Researcher: The target is a DUF6398 domain-containing protein from Phycisphaerae bacterium.

Target sequence: MAAQPQIDERSCRESLERFFGDHPDTATQRRALKALRLLAACETPLRGKPEGWAAGIIYSLANQDRRACGVPGLLNSEVEALFGVSIGTIRKRAAQIERLLAV

Starting nanobody, numbered sequentially: QVQLQESGGGSVQAGGSLTLSCAASGYDSLIRIYGWFRQAPGKENEGVAAIDIVFLRTTYADSVKGRFTISRDNAKDTVYLRMNSLKPEDTAIYYCASASGGGLNPEKYKYWGQGTQVTVSS

The predicted pose of the binder on its target:
């Protein structure tokens, strides 16, 4: 039996909730949590640190909004420090998320 | 399960404007897209506009581009259709629907509201 969780949803949710606790934005948080639920339902295994996936979600929403109003203006180094993953990983996760959640 | 309730329909003269609302309640973790559809008497159900609920990307039927705007307020779980420059051919019952995908193809939509009438007089 090789059915694994597609993502560590609980850990990723905790990471998102910590971020939005410090950077309140209810509308963006609801979108982020919905994105997480959709990723958790994907059949493809989503390996790697859950903090990288959380940062990827936030980064992908900021990219798609093009307004930065859903995510505060943070330096890349600040994002890396908040989530404990490199900006390269975060960008890779964001690109994967955008492909997996394309409609 | 998701329940959808439309509101905001009515009668207007050609050139007028209306905004339709669709309140969503309930839960389905796989719903990703909301759409507005319309059916005029004697015509097939046609897609009008759709919005992705994560990225808020939109799609429009050619017949409404530039006149209609779909939007979503994730804080309120509400989808809107702002309709400007209305024409008599926009007269129809308008339905809100939701799905895991499918753009403007009504056959792909899982949950449907009861509809709201829009009548545009010349």
């Amino acid at each position: 039996m090789a059915a694994q969780p597609q993502i560590d949803e609980r850990s990723c949710r905790e990471s998102l909730e910590r971020f939005f606790g410090d950077h309140p934005d209810t509308a963006t948080q609801r979108r982020a949590l919905k994105a997480l639920r959709l990723l958790a339902a994907c059949e493809t295994p989503l390996r790697g640190k859950p903090e990288g996936w959380a940062a990827g979600i936030i980064y992908s929403l900021a990219n798609q909004d093009r307004r930065a109003c859903g995510v505060p203006g943070l330096l890349n180094s600040e994002v890396e420090a908040l989530f404990g993953v490199s900006i390269g990983t975060i960008r890779k996760r964001a690109a994967q998320i955008e492909r997996l959640l394309a409609v | 399960q998701v329940q959808l309730q439309e509101s905001g329909g009515g009668s207007v003269q050609a050139g007028g404007s209306l905004t339709l609302s669709c309140a969503a309640s309930g839960y389905d973790s796989l719903i990703r897209i909301y759409g507005w559809f319309r059916q005029a008497p004697g015509k097939e159900n046609e897609g009008v506009a759709a919005i992705d609920i994560v990225f808020l990307r939109t799609t429009y039927a050619d017949s409404v581009k530039g006149r209609f705007t779909i939007s979503r307020d994730n804080a309120k779980d509400t989808v809107y259709l702002r309709m400007n420059s209305l024409k008599p051919e926009d007269t129809a019952i308008y339905y809100c629907a939701s799905a895991s995908g499918g753009g403007l193809n009504p056959e792909k939509y899982k949950y449907w509201g009861q509809g709201t009438q829009v009548t545009v007089s010349s």

Modeller: All structures and effects here are computed predictions, with no binding measurements behind them.

Researcher: Is binding impaired by L30N in the nanobody?

Modeller: Yes, it is predicted to be impaired. L30, in CDR1, grazes the target's K34, L38 and A41, and the variant has no reliable placement. A small polar side chain may suit this largely nonpolar patch poorly.

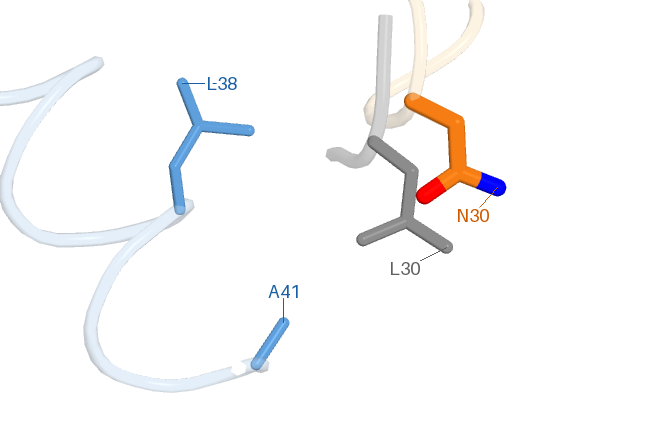
L30N beside target L38 and A41, with the old side chain gray, the new orange and target residues blue. These views use one predicted model apiece and draw its polar contacts as dashes; a bond that most other predictions lack is treated as absent in the text.

Researcher: Would S29M with F55I make a stronger or weaker candidate?

Modeller: Far weaker, the prediction suggests. The backbone of S29 hydrogen-bonds to target K34, while F55, in CDR2, rests against target S60, L61, Q64 and E98. The variant finds no convincing pose, and either mutation could be responsible.

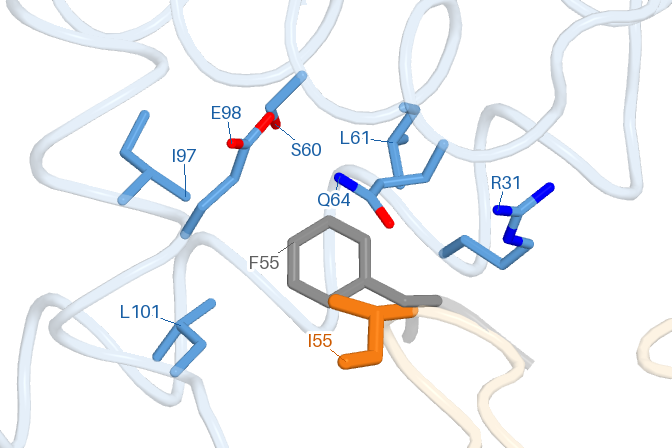
F55I overlaid on the earlier pose, near target S60, L61, Q64 and E98.

Researcher: Suppose someone swaps in V54I and F55I. Is that an upgrade?

Modeller: No, a large predicted downgrade, with no dependable pose. In the running best, V54 touches target A35 and its backbone bonds to target R31. F55I recurs here, suggesting that isoleucine cannot replace the flat ring, though it is never tested alone.

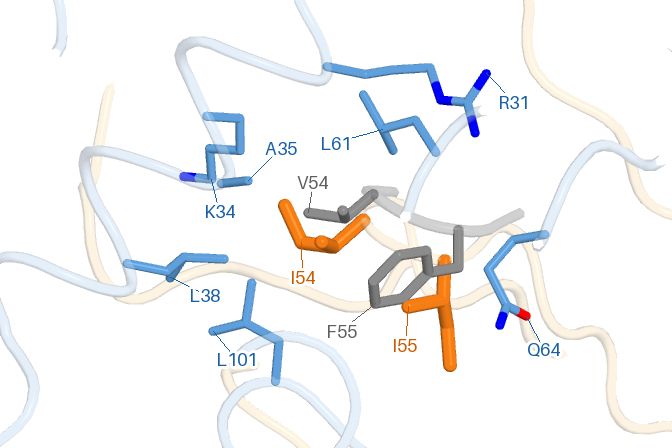
V54I and F55I overlaid on the earlier pose, near target R31, A35, L61 and Q64.

Researcher: L30Y with D52H would impair recognition. True?

Modeller: Not true; predicted recognition stays about steady. Y30 brushes target A41 and E43. In CDR2, H52 keeps the contact D52 makes with target V103 and adds a hydrogen bond to the backbone of target L101. However, CDR1 loses its backbone bonds to target K34, perhaps cancelling the gain. The starting design remains the running best.

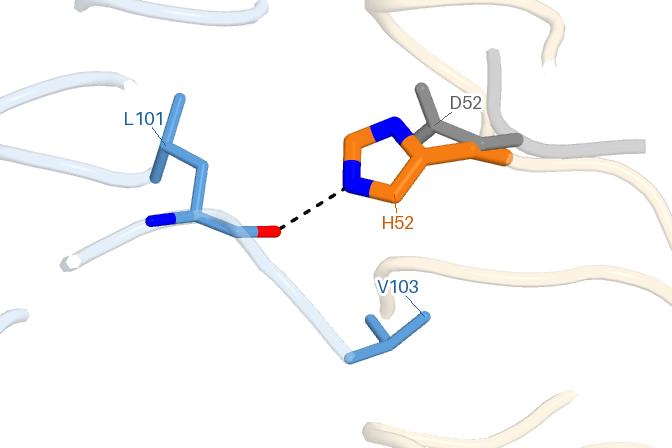
D52H beside target L101 and V103.

Researcher: Does D52F impair binding?

Modeller: Yes, severely in the prediction. No credible pose replaces the one with D52 against target V103. Since histidine is accommodated alongside L30Y, this spot may need a polar group or lack room for a larger ring.

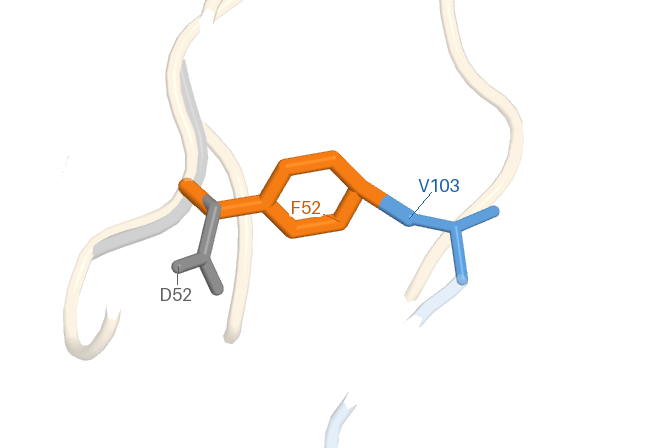
D52F beside target V103.

Researcher: Is the F55K variant stronger or weaker?

Modeller: Much weaker, by prediction, and its placement is uncertain. Lysine could in principle pair with target E98, but a flexible charged chain probably cannot reproduce the ring's packing against target L61 and Q64.

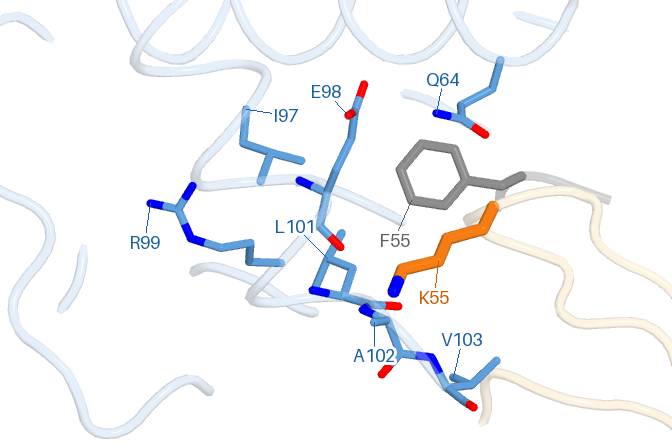
F55K overlaid on the earlier pose, near target Q64, E98 and L101.

Researcher: Would L30Q, R32I and F55R together be an upgrade?

Modeller: No, a steep computed downgrade, without a trustworthy pose. R32, in CDR1, normally lies against target L38, L101 and V103 and bonds to the backbone of L101 and A102. Isoleucine cannot make those side-chain bonds, but the ring at 55 and the leucine at 30 also go, so blame stays unassigned.

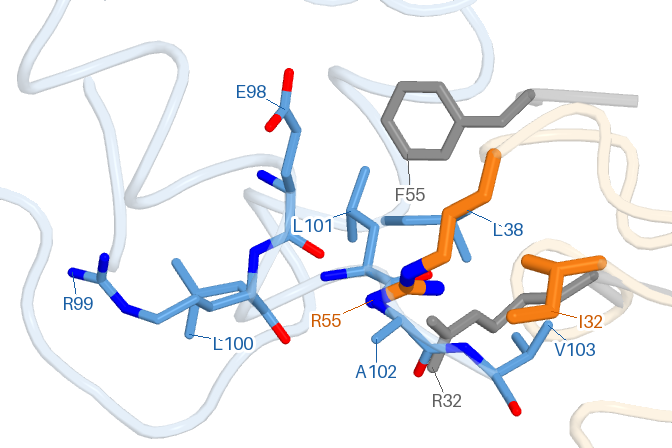
F55R and R32I overlaid on the earlier pose, near target L38, E98 and L101.

Researcher: R32Y with D52L would harm recognition. True?

Modeller: True, modelled recognition suffers badly, and no pose is convincing. Both original residues touch the target's C-terminal end. Leucine removes polarity at 52, as phenylalanine does, so this result need not count against tyrosine at 32.

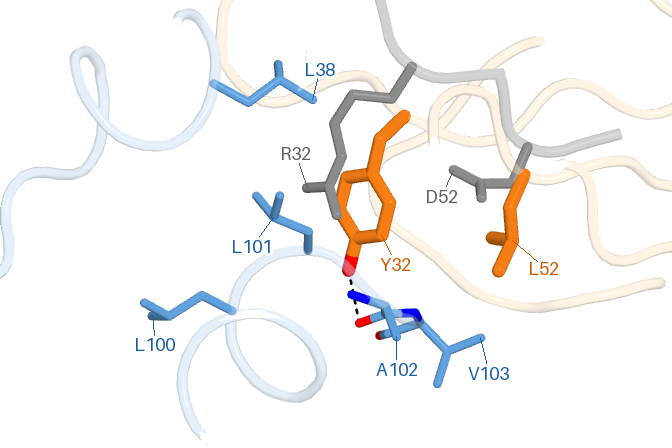
R32Y and D52L near target L38, L101 and V103.

Researcher: Is binding impaired by L30M, I53E and F55N?

Modeller: Yes, heavily, according to the prediction, which leaves the pose unresolved. I53 ordinarily leans on target K34. Glutamate might attract that lysine, but any benefit is hidden in a variant that also alters L30 and gives up the F55 ring.

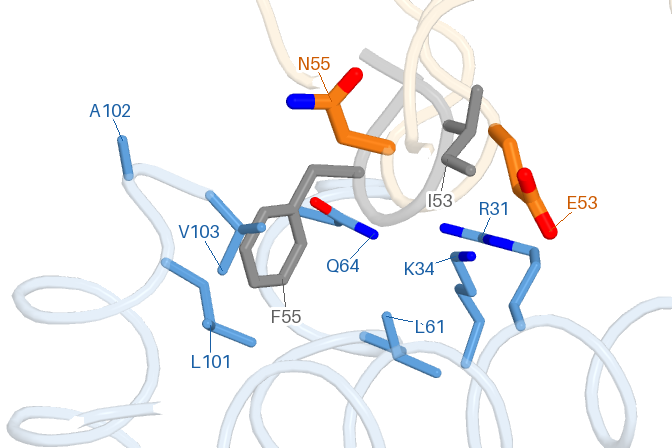
F55N and I53E near target K34, L61 and Q64.

Researcher: Would S29D with F55Y be a stronger or weaker candidate?

Modeller: Stronger, the prediction suggests, and it becomes the running best. D29 keeps the backbone bond to target K34 and adds a salt bridge to target R37. Y55 preserves the ring's packing and gains a hydrogen bond to target S60. Each adds a polar partner while keeping the old contacts, so either or both may help.

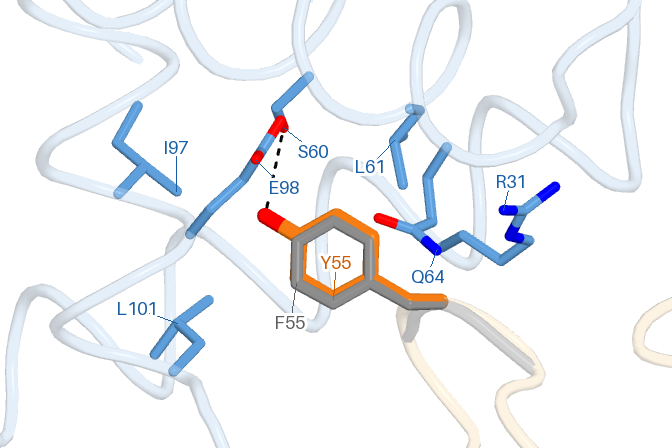
F55Y among target S60, L61, Q64 and E98.

Researcher: Suppose Y27S and Y55D go in next. An upgrade?

Modeller: No, a major predicted downgrade, with no settled pose. Serine may be too short to keep Y27's hydrogen bond to target R37. Aspartate at 55 removes the ring and could put negative charge near target E98.

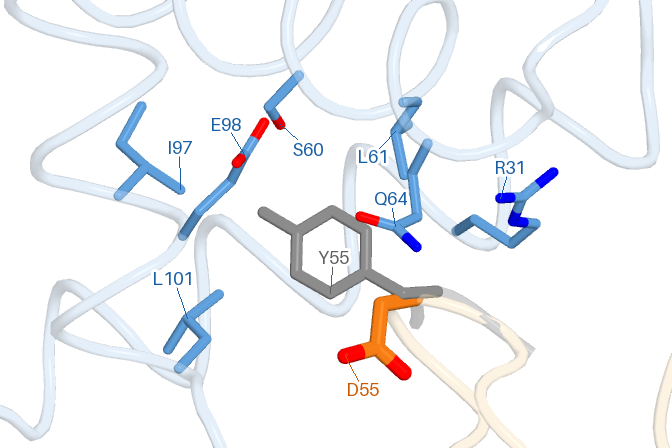
Y55D overlaid on the earlier pose, near target S60, L61 and E98.

Researcher: D29L with Y55N would impair recognition. True?

Modeller: True, predicted recognition falls sharply and the placement becomes unreliable. Leucine cannot form the salt bridge to target R37, and asparagine offers little of tyrosine's packing surface. Either loss could matter.

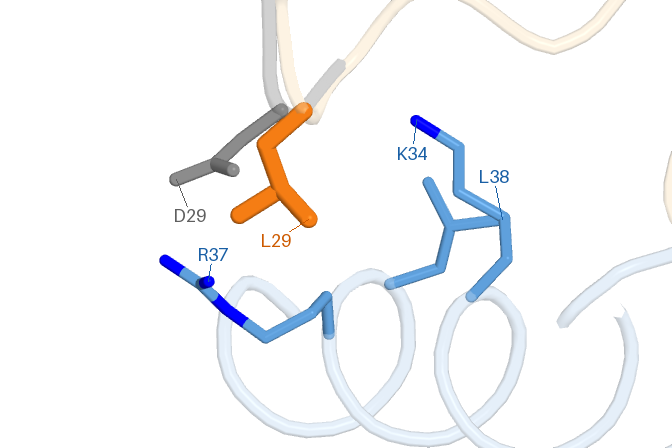
D29L overlaid on the earlier pose, near target K34, R37 and L38.

Researcher: Is binding impaired by D29E and I31V?

Modeller: No, it is predicted to be preserved. E29 still pairs with target R37, and both positions keep their backbone bonds to target K34. Retaining the charge and the backbone contacts apparently suffices. The running best keeps D29 and I31.

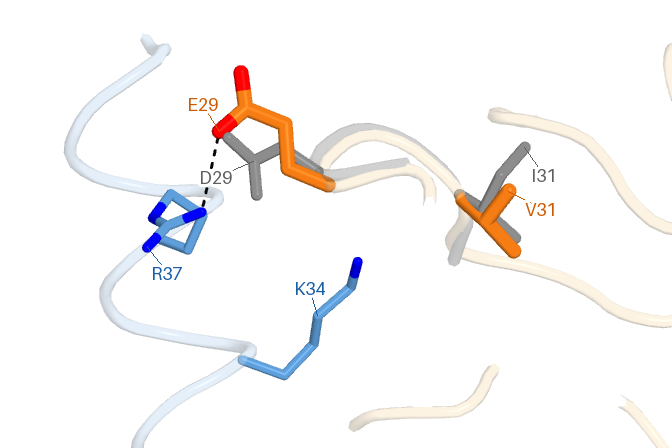
D29E and I31V beside target K34 and R37.

Researcher: Is D52P a stronger or weaker candidate?

Modeller: Far weaker, as modelled, with no clear pose. Proline removes the polar side chain beside target V103 and restricts the backbone, which may distort CDR2.

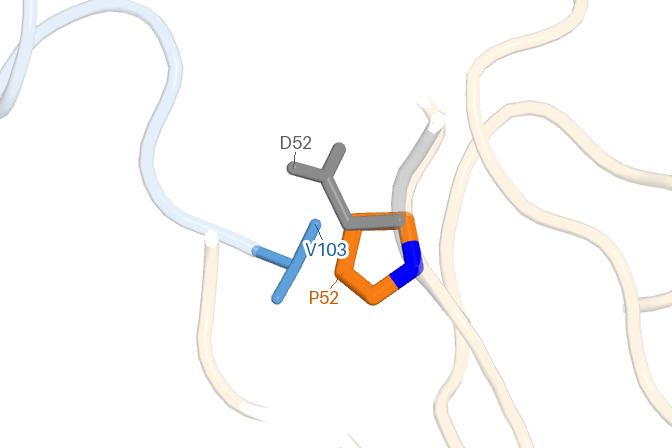
D52P overlaid on the earlier pose, beside target V103.

Researcher: Would swapping in I31D, R32W and V54F be an upgrade?

Modeller: No, a large predicted downgrade that cannot be placed with confidence. The original residues hydrogen-bond to target K34, L101 and R31, respectively. A new charge and bulky rings could disturb that fit, but their effects cannot be separated.

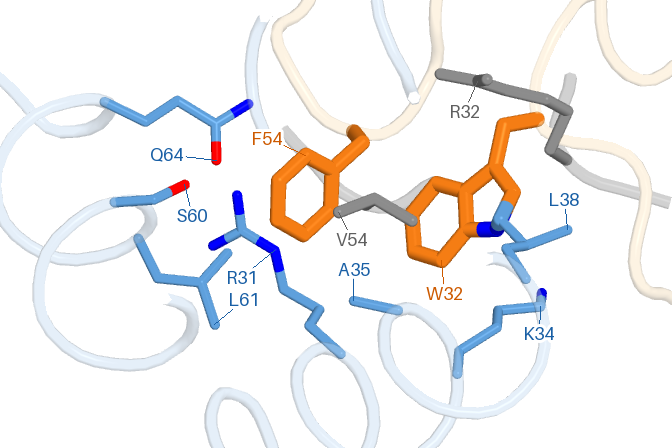
V54F and R32W near target R31, A35, L38 and L61.

Researcher: V54A would impair recognition. True?

Modeller: True, computed recognition drops greatly, leaving no reliable pose. Alanine could still make the backbone bond to target R31, so the valine side chain probably matters, either by filling space near target A35 or by shaping the loop.

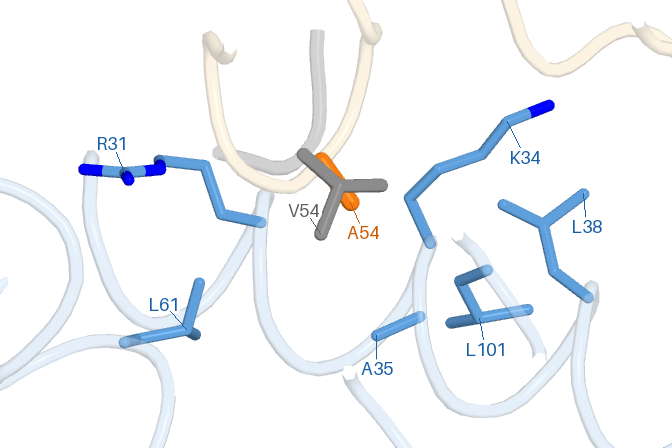
V54A near target R31, K34 and A35.

Researcher: Does G103L impair binding?

Modeller: Not at all; predicted binding is enhanced, and this becomes the running best. The nanobody's G103, in CDR3, has no consistent target contact, whereas leucine reaches the target's V103. The added hydrophobic contact is a plausible reason.

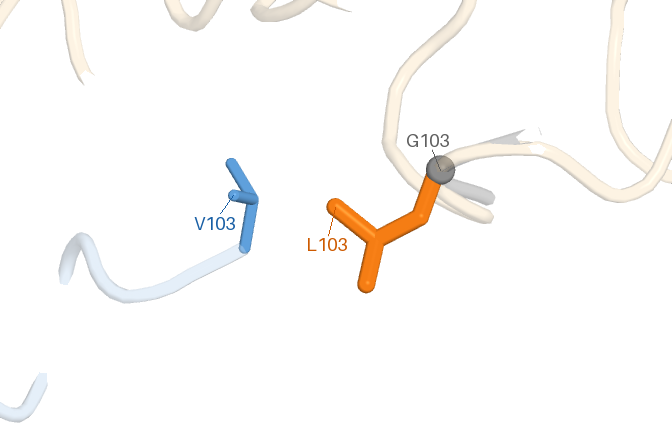
G103L beside target V103.

Researcher: Would R32Y, I33F and D52N make a stronger or weaker candidate?

Modeller: Stronger, the prediction indicates, so all are carried forward. Y32 still covers target L38 and L101 but gives up arginine's bonds to the target backbone. N52 now bonds to the backbone of L101, and F33 reaches target A102 and V103, where I33 has no stable contact.

The nanobody's L30 also settles against target L38 and A41, while its I53, V54 and N74 lose contacts with target K34, A35 and R30, respectively. R32Y fares poorly with D52L but is accommodated here, perhaps because N52 takes over the hydrogen bonding. No single mutation can claim the gain.

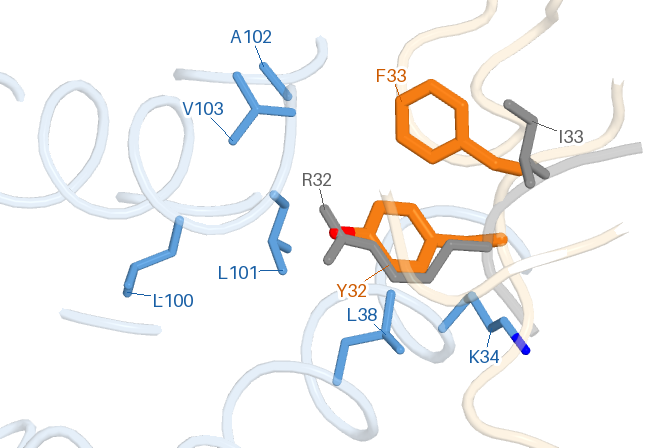
R32Y and I33F near target L38, L101, A102 and V103.

Researcher: Suppose someone swaps in Y55T. An upgrade?

Modeller: No, a predicted downgrade. Y55 bonds to target S60 and spans L61, Q64, E98, L101 and A102, whereas threonine only skims target R31, L61 and Q64. Contacts return elsewhere, including V54 against target A35, but apparently cannot make up for the ring.

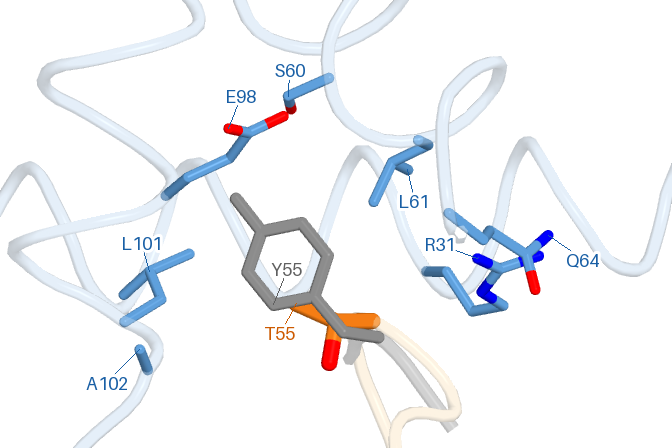
Y55T among target R31, S60, L61 and Q64.

Researcher: Which design is best overall?

Modeller: The one carrying S29D, R32Y, I33F, D52N, F55Y and G103L. It is predicted to be far better than the start, with a confidently modelled interface.

Final sequence: QVQLQESGGGSVQAGGSLTLSCAASGYDDLIYFYGWFRQAPGKENEGVAAINIVYLRTTYADSVKGRFTISRDNAKDTVYLRMNSLKPEDTAIYYCASASGGLLNPEKYKYWGQGTQVTVSS

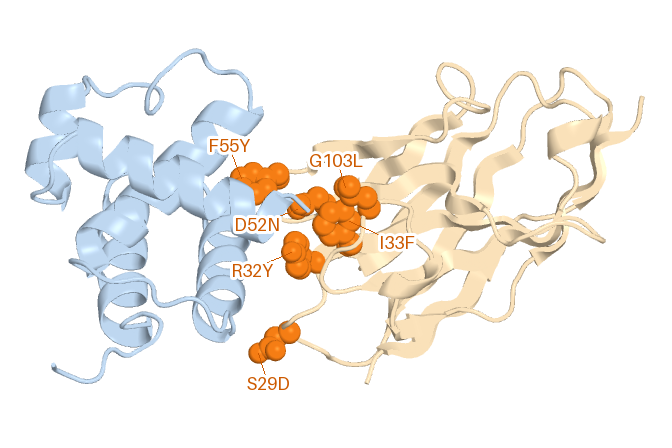
The final complex, with the target pale blue, the nanobody pale orange and changed side chains as orange spheres.

Researcher: What does this target want from a binder?

Modeller: The predictions favor an aromatic ring at nanobody position 55, with tyrosine also bonding to target S60, and valine beside it at 54. In CDR1 they favor an acidic residue at 29 facing target R37, backbone bonds to target K34, and leucine at 30 against target L38 and A41.

Around target L101 to V103, they favor Y32 and F33 combined with polar N52. Leucine at nanobody position 103 helps when introduced, although in the final pose CDR3's steady contact is a backbone bond from G102 to target V103. The nanobody's L56 against target R31 and its R57 salt bridge to target E98 are present but untested.

The predictions argue against losing the ring at 55, shrinking V54, placing asparagine at 30, or putting a nonpolar residue or proline at 52.